The starting design is a 122-residue nanobody directed against a glutaredoxin from Gammaproteobacteria. All structures and binding effects described here come from computation, not experiment.

Target: MIQVGDLLTRPTKMKRSPQDQQQVAEACQQLALYQLPRCPFCIKVRRAMHKLNLPIEKRNVNPGSPHRDALMAGGGRVKSPCLRIEENGETRWMYESNDIIAYLQQRFG

Starting design: QVQLQESGGGLVQAGGSLRLSCAASGTISNILFMGWYRQAPGKEREFVATIDWVGDTLYADSVKGRFTISRDNAKNTVYLQMNSLKPEDTAVYYCAVDIAEGADYYELIEYWGQGTQVTVSS

The predicted pose of the binder on its target:
């Protein structure tokens, strides 16, 4: 059985200078991924986040989660994955895994 | 269309046990979560437990260690084994399922049962 720790050392992550990576990490504080861990489309987004080295918070939308309520109230649909983007005092809820991946690649790639 | 048929409620003394069942029927495709909520008189409906399609479970803190959720995917049925029951567990228990729709996402469509009464006497 493969364990998480040592196998995540494979060189798949984008590398940046420490200063650039700190700026990316600060920008990611304005992002959150509303997701389900076993959803294949969420896995696709998380793989893109890993390749781009983006420390975006993951918020699970399972039954009983307050993040499900927040997704419904803010985005209007309990639809996974969804990227919440806070920018210039406005909040956007971006659905669709391919659109999310394209956004992240354009912004951070 | 999905119909949920709950059973197993009733009257039981404190310290006792009950097992709730809920079978889903109709036009069913991807049932991702099956679970239970409850509503006591004068209170809001609260989450009790859920189980996903691979068997991972989540429980409300108030029932951990006393309640066990399980599911039979072949029968589209979820069970709630309730042990060490307390008067505070008295409520109408509702079965709920999330069915996934979509090709490049999971949109969760939630269906609810009519509820089954559980009464725990002291």
């Amino acid at each position: 059985m493969i364990q998480v720790g040592d196998l995540l050392t494979r060189p798949t992550k984008m590398k940046r200078s420490p200063q650039d990576q700190q700026q990316v990490a600060e920008a990611c504080q304005q992002l959150a991924l509303y997701q389900l861990p076993r959803c294949p489309f969420c896995i696709k987004v998380r793989r893109a986040m890993h390749k781009l080295n983006l420390p975006i918070e993951k918020r699970n939308v399972n039954p009983g989660s307050p993040h499900r309520d927040a997704l419904m109230a803010g985005g209007g649909r309990v639809k996974s994955p969804c990227l919440r983007i806070e920018e210039n005092g406005e909040t956007r809820w971006m659905y669709e895994s391919n659109d999310i991946i394209a956004y992240l690649q354009q912004r951070f790639g | 269309q999905v119909q949920l048929q709950e059973s197993g409620g009733g009257l039981v003394q404190a310290g006792g046990s009950l097992r709730l069942s809920c079978a889903a029927s109709g036009t069913i495709s991807n049932i991702l979560f099956m679970g239970w909520y409850r509503q006591a008189p004068g209170k809001e409906r609260e989450f009790v437990a859920t189980i996903d399609w691979v068997g991972d479970t989540l429980y409300a803190d108030s029932v951990k260690g006393r309640f066990t959720i399980s599911r039979d995917n072949a029968k589209n049925t979820v069970y709630l084994q309730m042990n060490s029951l307390k008067p505070e567990d008295t409520a109408v228990y509702y079965c709920a399922v999330d069915i996934a729709e979509g090709a490049d996402y999971y949109e969760l469509i939630e269906y609810w049962g009519q509820g089954t009464q559980v009464t725990v006497s002291s």

Residues are numbered sequentially along each chain, without an antibody numbering scheme. The binder's CDR3 lies along a target loop, where Tyr106 and Leu108 form backbone hydrogen bonds with target Ser80 and Val78. CDR2 gathers around target Arg38, while binder Phe33, Phe47 and Thr50 pack against target Pro63. Acidic binder residues pair with target Arg38, Arg68 and Arg77.

Each design mutates the parent sequence, meaning the best one so far. Mutated positions always belong to the binder.

## Design 1: positions 104 and 108

With serine in place of Asp104 and tyrosine in place of Leu108, predicted affinity is far lower. The complex cannot be modelled reliably. In the parent, Asp104 only grazes the target, whereas Leu108 packs against target Leu36 and Val78. An aromatic ring may be too bulky there, though the two mutations cannot be separated.

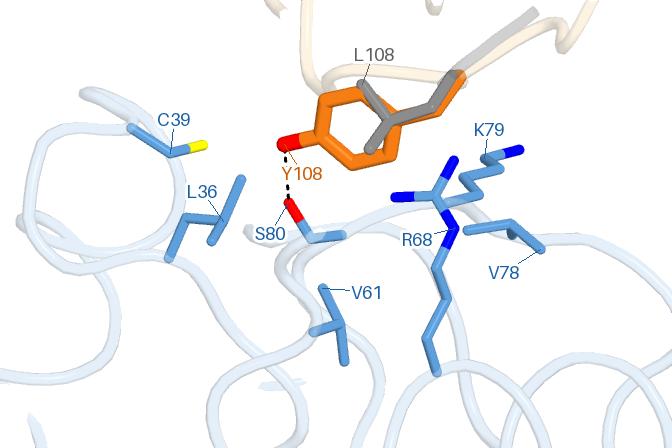
Tyrosine in place of Leu108 near target Leu36 and Val78, with the old side chain gray, the new one orange and target residues blue. Throughout, dashed lines are the polar contacts of just the one model drawn; the text follows the consensus of the predictions, so the two can differ.

## Design 2: positions 103 and 105

Serine in place of Ala103 and glycine in place of Tyr105 make a better predicted binder. Ala103 brushes target Phe41, and the serine has no lasting contact. Glycine gives up the tyrosine's packing on target Lys79 and Glu96, but neighboring Asp104 gains a salt bridge to target Lys44, packing on Glu96 and a backbone hydrogen bond to Ser97. Glycine's small size and flexibility may let the loop settle closer, although serine could also contribute. This design becomes the parent sequence.

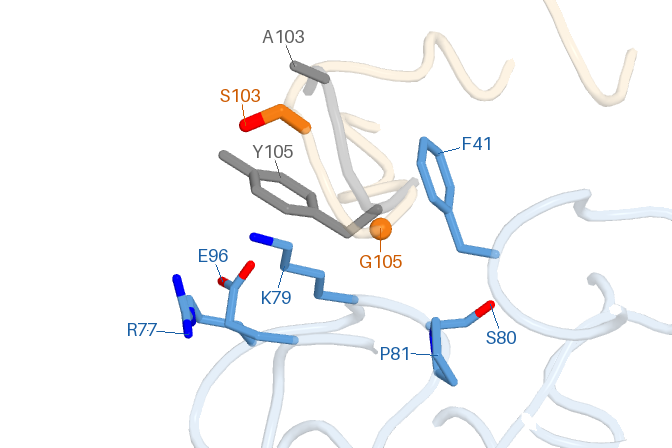
Glycine in place of Tyr105 and serine in place of Ala103, near target Phe41, Lys79 and Glu96.

## Design 3: positions 98 and 104

Glutamine in place of Asp98, together with serine in place of Asp104, is strongly disfavored by the calculation. No dependable pose emerges. The parent's aspartates form salt bridges with target Arg68 and Lys44, respectively, and removing both charges plausibly weakens two separate anchors.

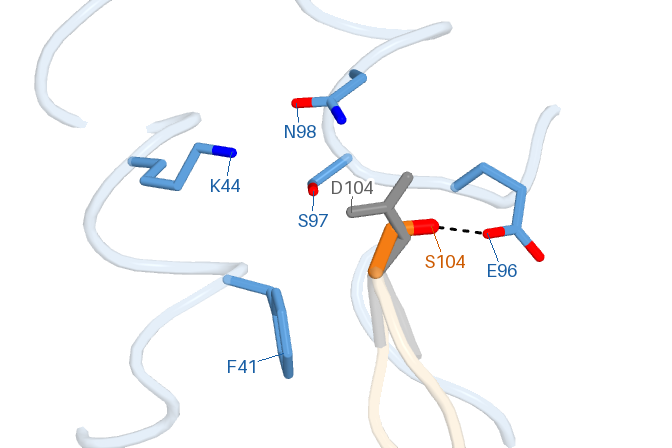
Serine in place of Asp104, near target Lys44, Glu96, Ser97 and Asn98.

## Design 4: positions 50 and 110

Leucine in place of Thr50 and glutamine in place of Glu110 give a much poorer predicted binder. Its placement on the target is uncertain. In the parent, Thr50 rests on target Pro63 and Glu110 pairs with target Arg68. This design alone cannot distinguish the effect of added bulk from that of lost charge.

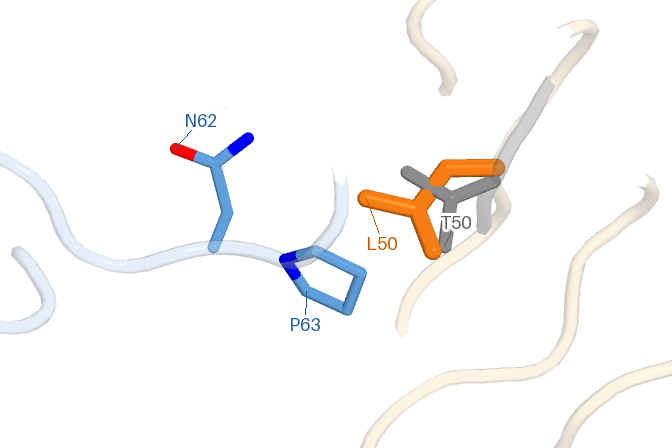
Leucine in place of Thr50, beside target Asn62 and Pro63.

## Design 5: positions 56 and 106

With asparagine in place of both Asp56 and Tyr106, predicted affinity is much lower. No trustworthy complex results. Asp56 supplies a salt bridge to target Arg38 in the parent, and Tyr106 covers target Cys39, Pro40 and Phe41. A small neutral amide offers neither the charge nor the broad ring, so either loss could matter.

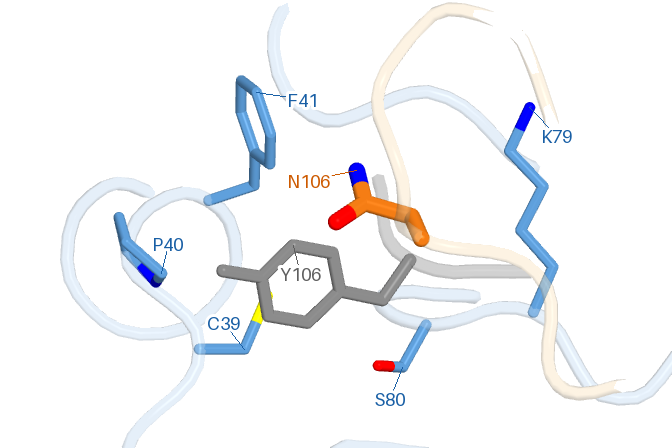
Asparagine in place of Tyr106, near target Cys39, Pro40 and Phe41.

## Design 6: positions 50 and 105

Serine in place of Thr50 with aspartate in place of Gly105 is computed to be unfavorable. Serine still touches target Pro63. Asp105 packs more extensively than glycine and hydrogen-bonds to target Ser97, but brings a negative charge close to Glu96. Meanwhile, binder Asp104 and Asp52 lose their salt bridges to target Lys44 and Arg38. The new contacts apparently fail to offset the repulsion and lost pairings.

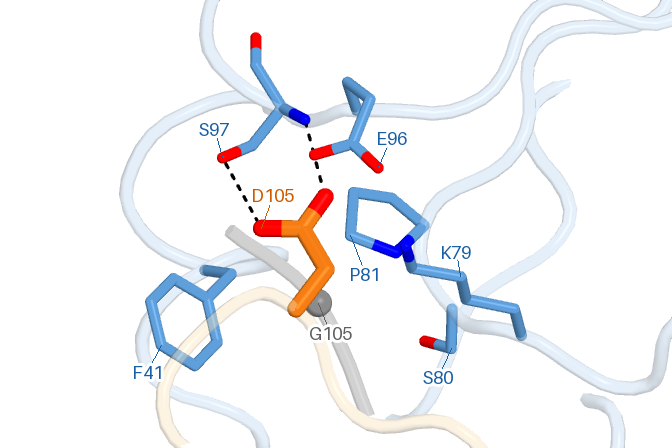
Aspartate in place of Gly105, near target Lys79, Glu96 and Ser97.

## Design 7: positions 103 and 104

Alanine in place of Ser103 and tyrosine in place of Asp104 yield a poorer predicted binder. Alanine adds only faint contact with target Lys79 and Glu96. Tyrosine keeps the backbone hydrogen bond to target Ser97 but loses the Lys44 salt bridge and the hydrogen bond to Asn98. Binder Tyr106 also slips off target Phe41. Aspartate seems to suit this polar site despite the like charge of Glu96.

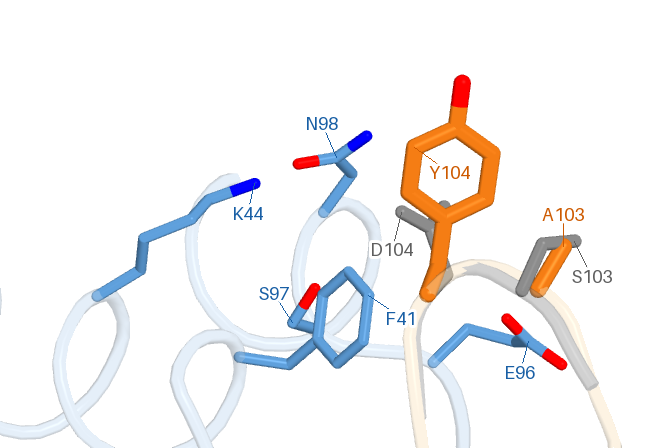
Tyrosine in place of Asp104 and alanine in place of Ser103, near target Lys44, Ser97 and Asn98.

## Design 8: positions 33 and 50

The calculation disfavors serine in place of both Phe33 and Thr50. The phenylalanine spans target Leu36, Asn62 and Pro63, whereas Ser33 hardly reaches Pro63. Ser50 retains its contact with that proline. Binder Leu58 gains packing on target Asn62, but Asp52 loses its salt bridge to target Arg38. Reduced nonpolar coverage is a likely cost.

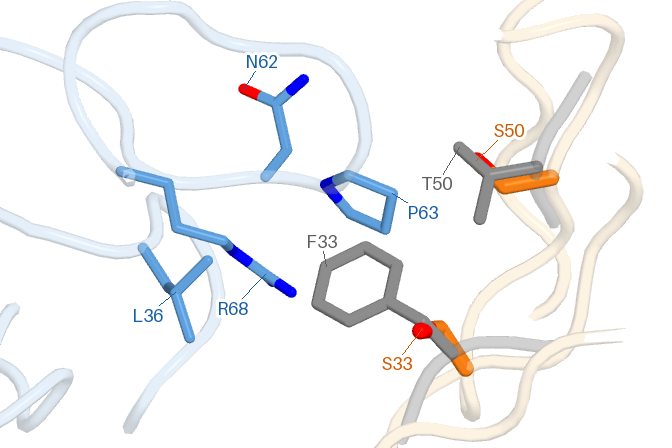
Serine in place of Phe33 and Thr50, near target Leu36, Asn62 and Pro63.

## Design 9: positions 105 and 106

Predicted affinity is far lower with arginine in place of Gly105 and leucine in place of Tyr106. Arginine finds no steady partner. Leucine keeps target Phe41 but loses Cys39, Pro40 and the backbone hydrogen bond to Ser80. Binder Asp104 switches from target Lys44 to Lys79 and releases Glu96 and Ser97, suggesting that this stretch of CDR3 shifts as a whole.

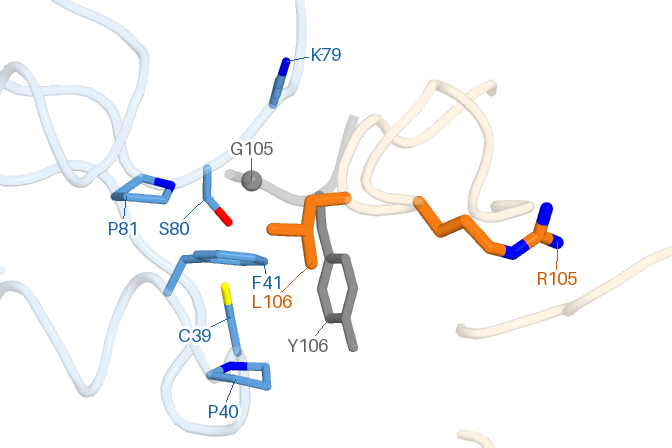
Leucine in place of Tyr106 and arginine in place of Gly105, near target Cys39, Pro40, Phe41 and Ser80.

## Design 10: positions 50 and 107

Valine in place of Thr50 plus aspartate in place of Glu107 is computed to be unfavorable. Both retain their packing, on target Pro63 and Lys79 respectively. Asp107 even makes a salt bridge to target Arg77 that the current parent lacks. The contacts do not explain this result.

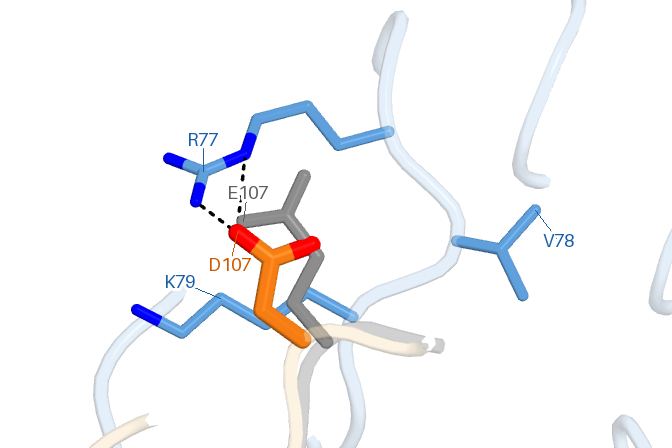
Aspartate in place of Glu107, beside target Arg77, Val78 and Lys79.

## Design 11: position 50

Leucine in place of Thr50, now on its own, is strongly disfavored by the calculation. Again there is no reliable pose, so this mutation is enough to account for design 4. The space against target Pro63 probably admits only a short side chain, since serine and valine both preserve that contact.

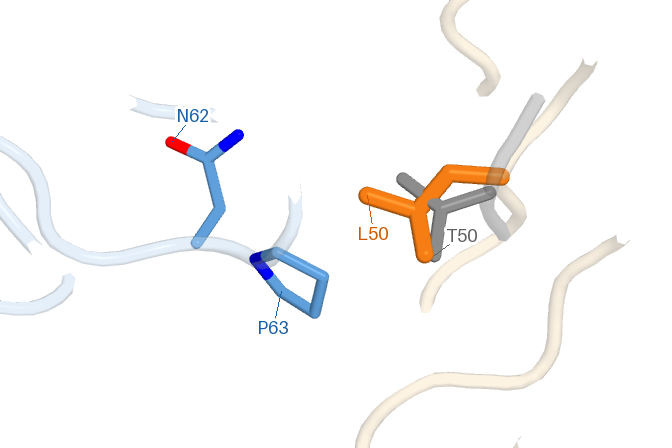
Leucine in place of Thr50, with target Asn62 and Pro63.

## Design 12: positions 53 and 108

With lysine in place of Trp53 and arginine in place of Leu108, the design is a far poorer predicted binder. Its binding mode is unresolved. The parent's tryptophan packs on target Arg38 and its leucine on target Val78. Two new positive charges may be repelled by this arginine-rich surface, and arginine is a poor match for valine.

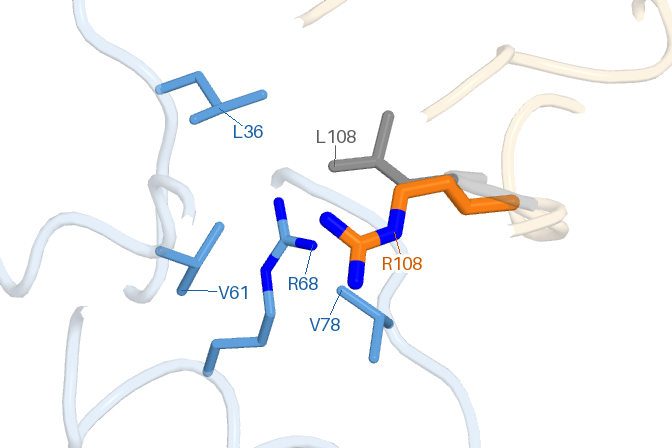
Arginine in place of Leu108, overlaid on the parent's pose near target Leu36, Arg68 and Val78.

## Design 13: positions 98 and 106

Tyrosine in place of Asp98 and serine in place of Tyr106 are computed to be highly unfavorable. The prediction gives no credible complex. Tyrosine cannot reproduce the salt bridge to target Arg68, and serine is too small to cover target Cys39, Pro40 and Phe41. Either change could be responsible.

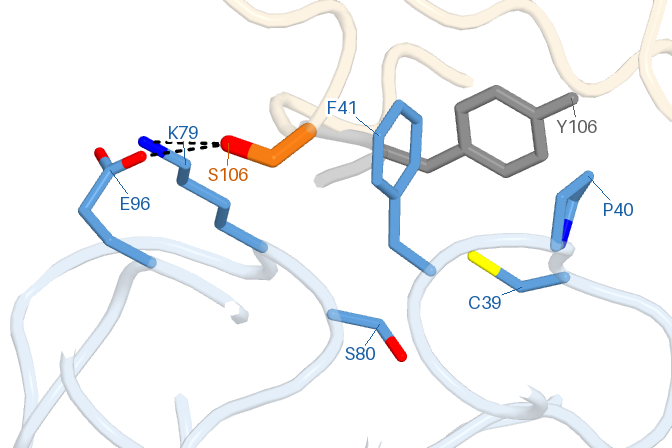
Serine in place of Tyr106, near target Cys39, Pro40 and Phe41.

## Design 14: position 58

Tyrosine in place of Leu58 is favored by the calculation. Leucine only skims target Asn62 and Pro63, while tyrosine packs against Asn62, perhaps because its flat ring suits the planar amide. Binder Trp53 also gains contact with target Cys39, although Asp52 loses its salt bridge to target Arg38. This design is the new parent sequence.

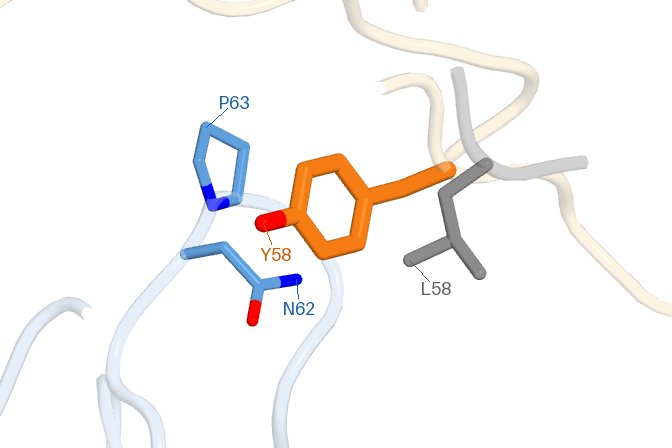
Tyrosine in place of Leu58, beside target Asn62 and Pro63.

## Design 15: position 110

With glutamine in place of Glu110, predicted affinity is essentially unchanged. The salt bridge to target Arg68 dwindles to a slight touch. Binder Asp98, which also pairs with that arginine in the parent, may be sufficient. The parent sequence keeps its glutamate.

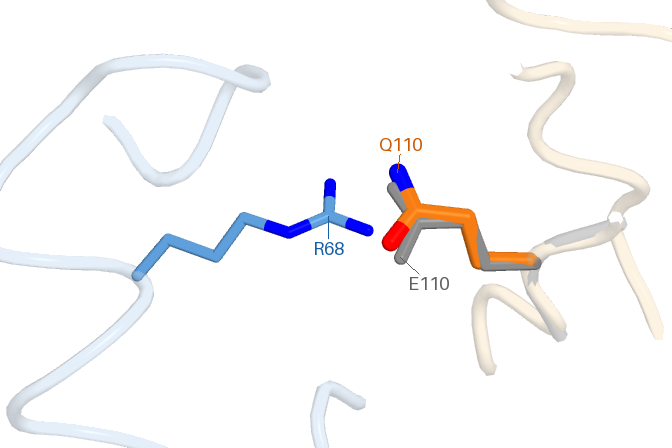
Glutamine in place of Glu110, beside target Arg68.

## Design 16: positions 58 and 103

Arginine in place of Tyr58 and glycine in place of Ser103 make predicted affinity much lower. Arginine still packs on target Asn62 and adds a hydrogen bond to the Pro63 backbone, and binder Asp52 regains target Arg38. Glycine, like serine, makes little contact. However, binder Trp53 leaves target Cys39, and Asp104 loses its bonds to target Lys44 and Ser97. A second glycine may leave CDR3 too loose, though arginine's share is unknown.

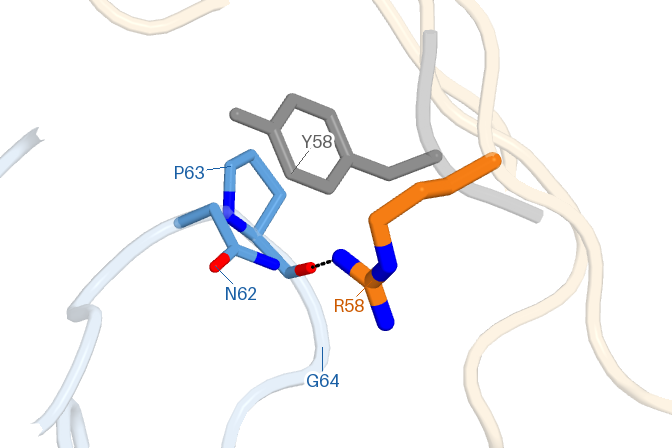
Arginine in place of Tyr58, near target Asn62, Pro63 and Gly64.

## Design 17: positions 53 and 54

Predicted affinity is higher with asparagine in place of Trp53 and tyrosine in place of Val54. Asparagine gives up the tryptophan's contacts with target Arg38 and Cys39, while tyrosine packs on Arg38 as valine does in the parent. An aromatic ring can stack against arginine and may do so better from position 54, but neither mutation is tested alone. Both are retained.

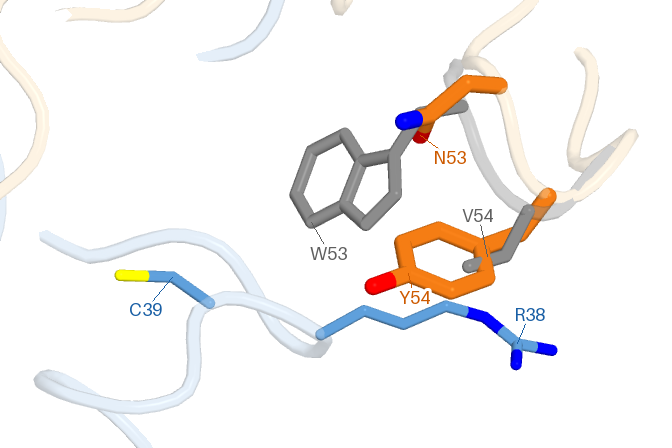
Asparagine in place of Trp53 and tyrosine in place of Val54, near target Arg38 and Cys39.

## What the predictions favor

Design 17 is the best overall, a far better predicted binder than the starting design, with a confidently modelled interface. It carries the mutations to Asn53, Tyr54, Tyr58, Ser103 and Gly105.

Final design: QVQLQESGGGLVQAGGSLRLSCAASGTISNILFMGWYRQAPGKEREFVATIDNYGDTYYADSVKGRFTISRDNAKNTVYLQMNSLKPEDTAVYYCAVDIAEGSDGYELIEYWGQGTQVTVSS

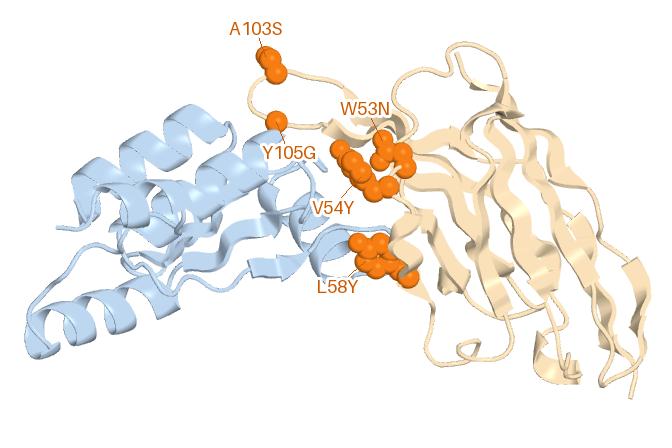
The final complex, with the target pale blue, the binder pale orange and side chains that differ from the start as orange spheres.

In CDR3, the predictions favor Tyr106 over target Cys39, Pro40 and Phe41, and Leu108 against target Val78, each secured by a backbone hydrogen bond. Flexible Gly105 accompanies a close fit of Asp104 against target Glu96, Ser97 and Asn98, although the Lys44 salt bridge is absent from the final model. These preferences are inferred from paired mutations.

Around target Asn62 and Pro63, the favored arrangement is aromatic Phe33, Phe47 and Tyr58 with a compact Thr50. The target's arginines are met by acids: binder Asp56 at Arg38, alongside the Tyr54 ring, Asp98 at Arg68 and Glu107 at Arg77. The salt bridges from binder Asp52 and Glu110 appear dispensable.

The clearest thing to avoid is leucine's bulk at position 50. The calculation also disfavors every design that adds a positive charge or replaces Asp104, Tyr106 or Leu108, and an extra contact does not appear to help when it comes at the expense of the fit of CDR3.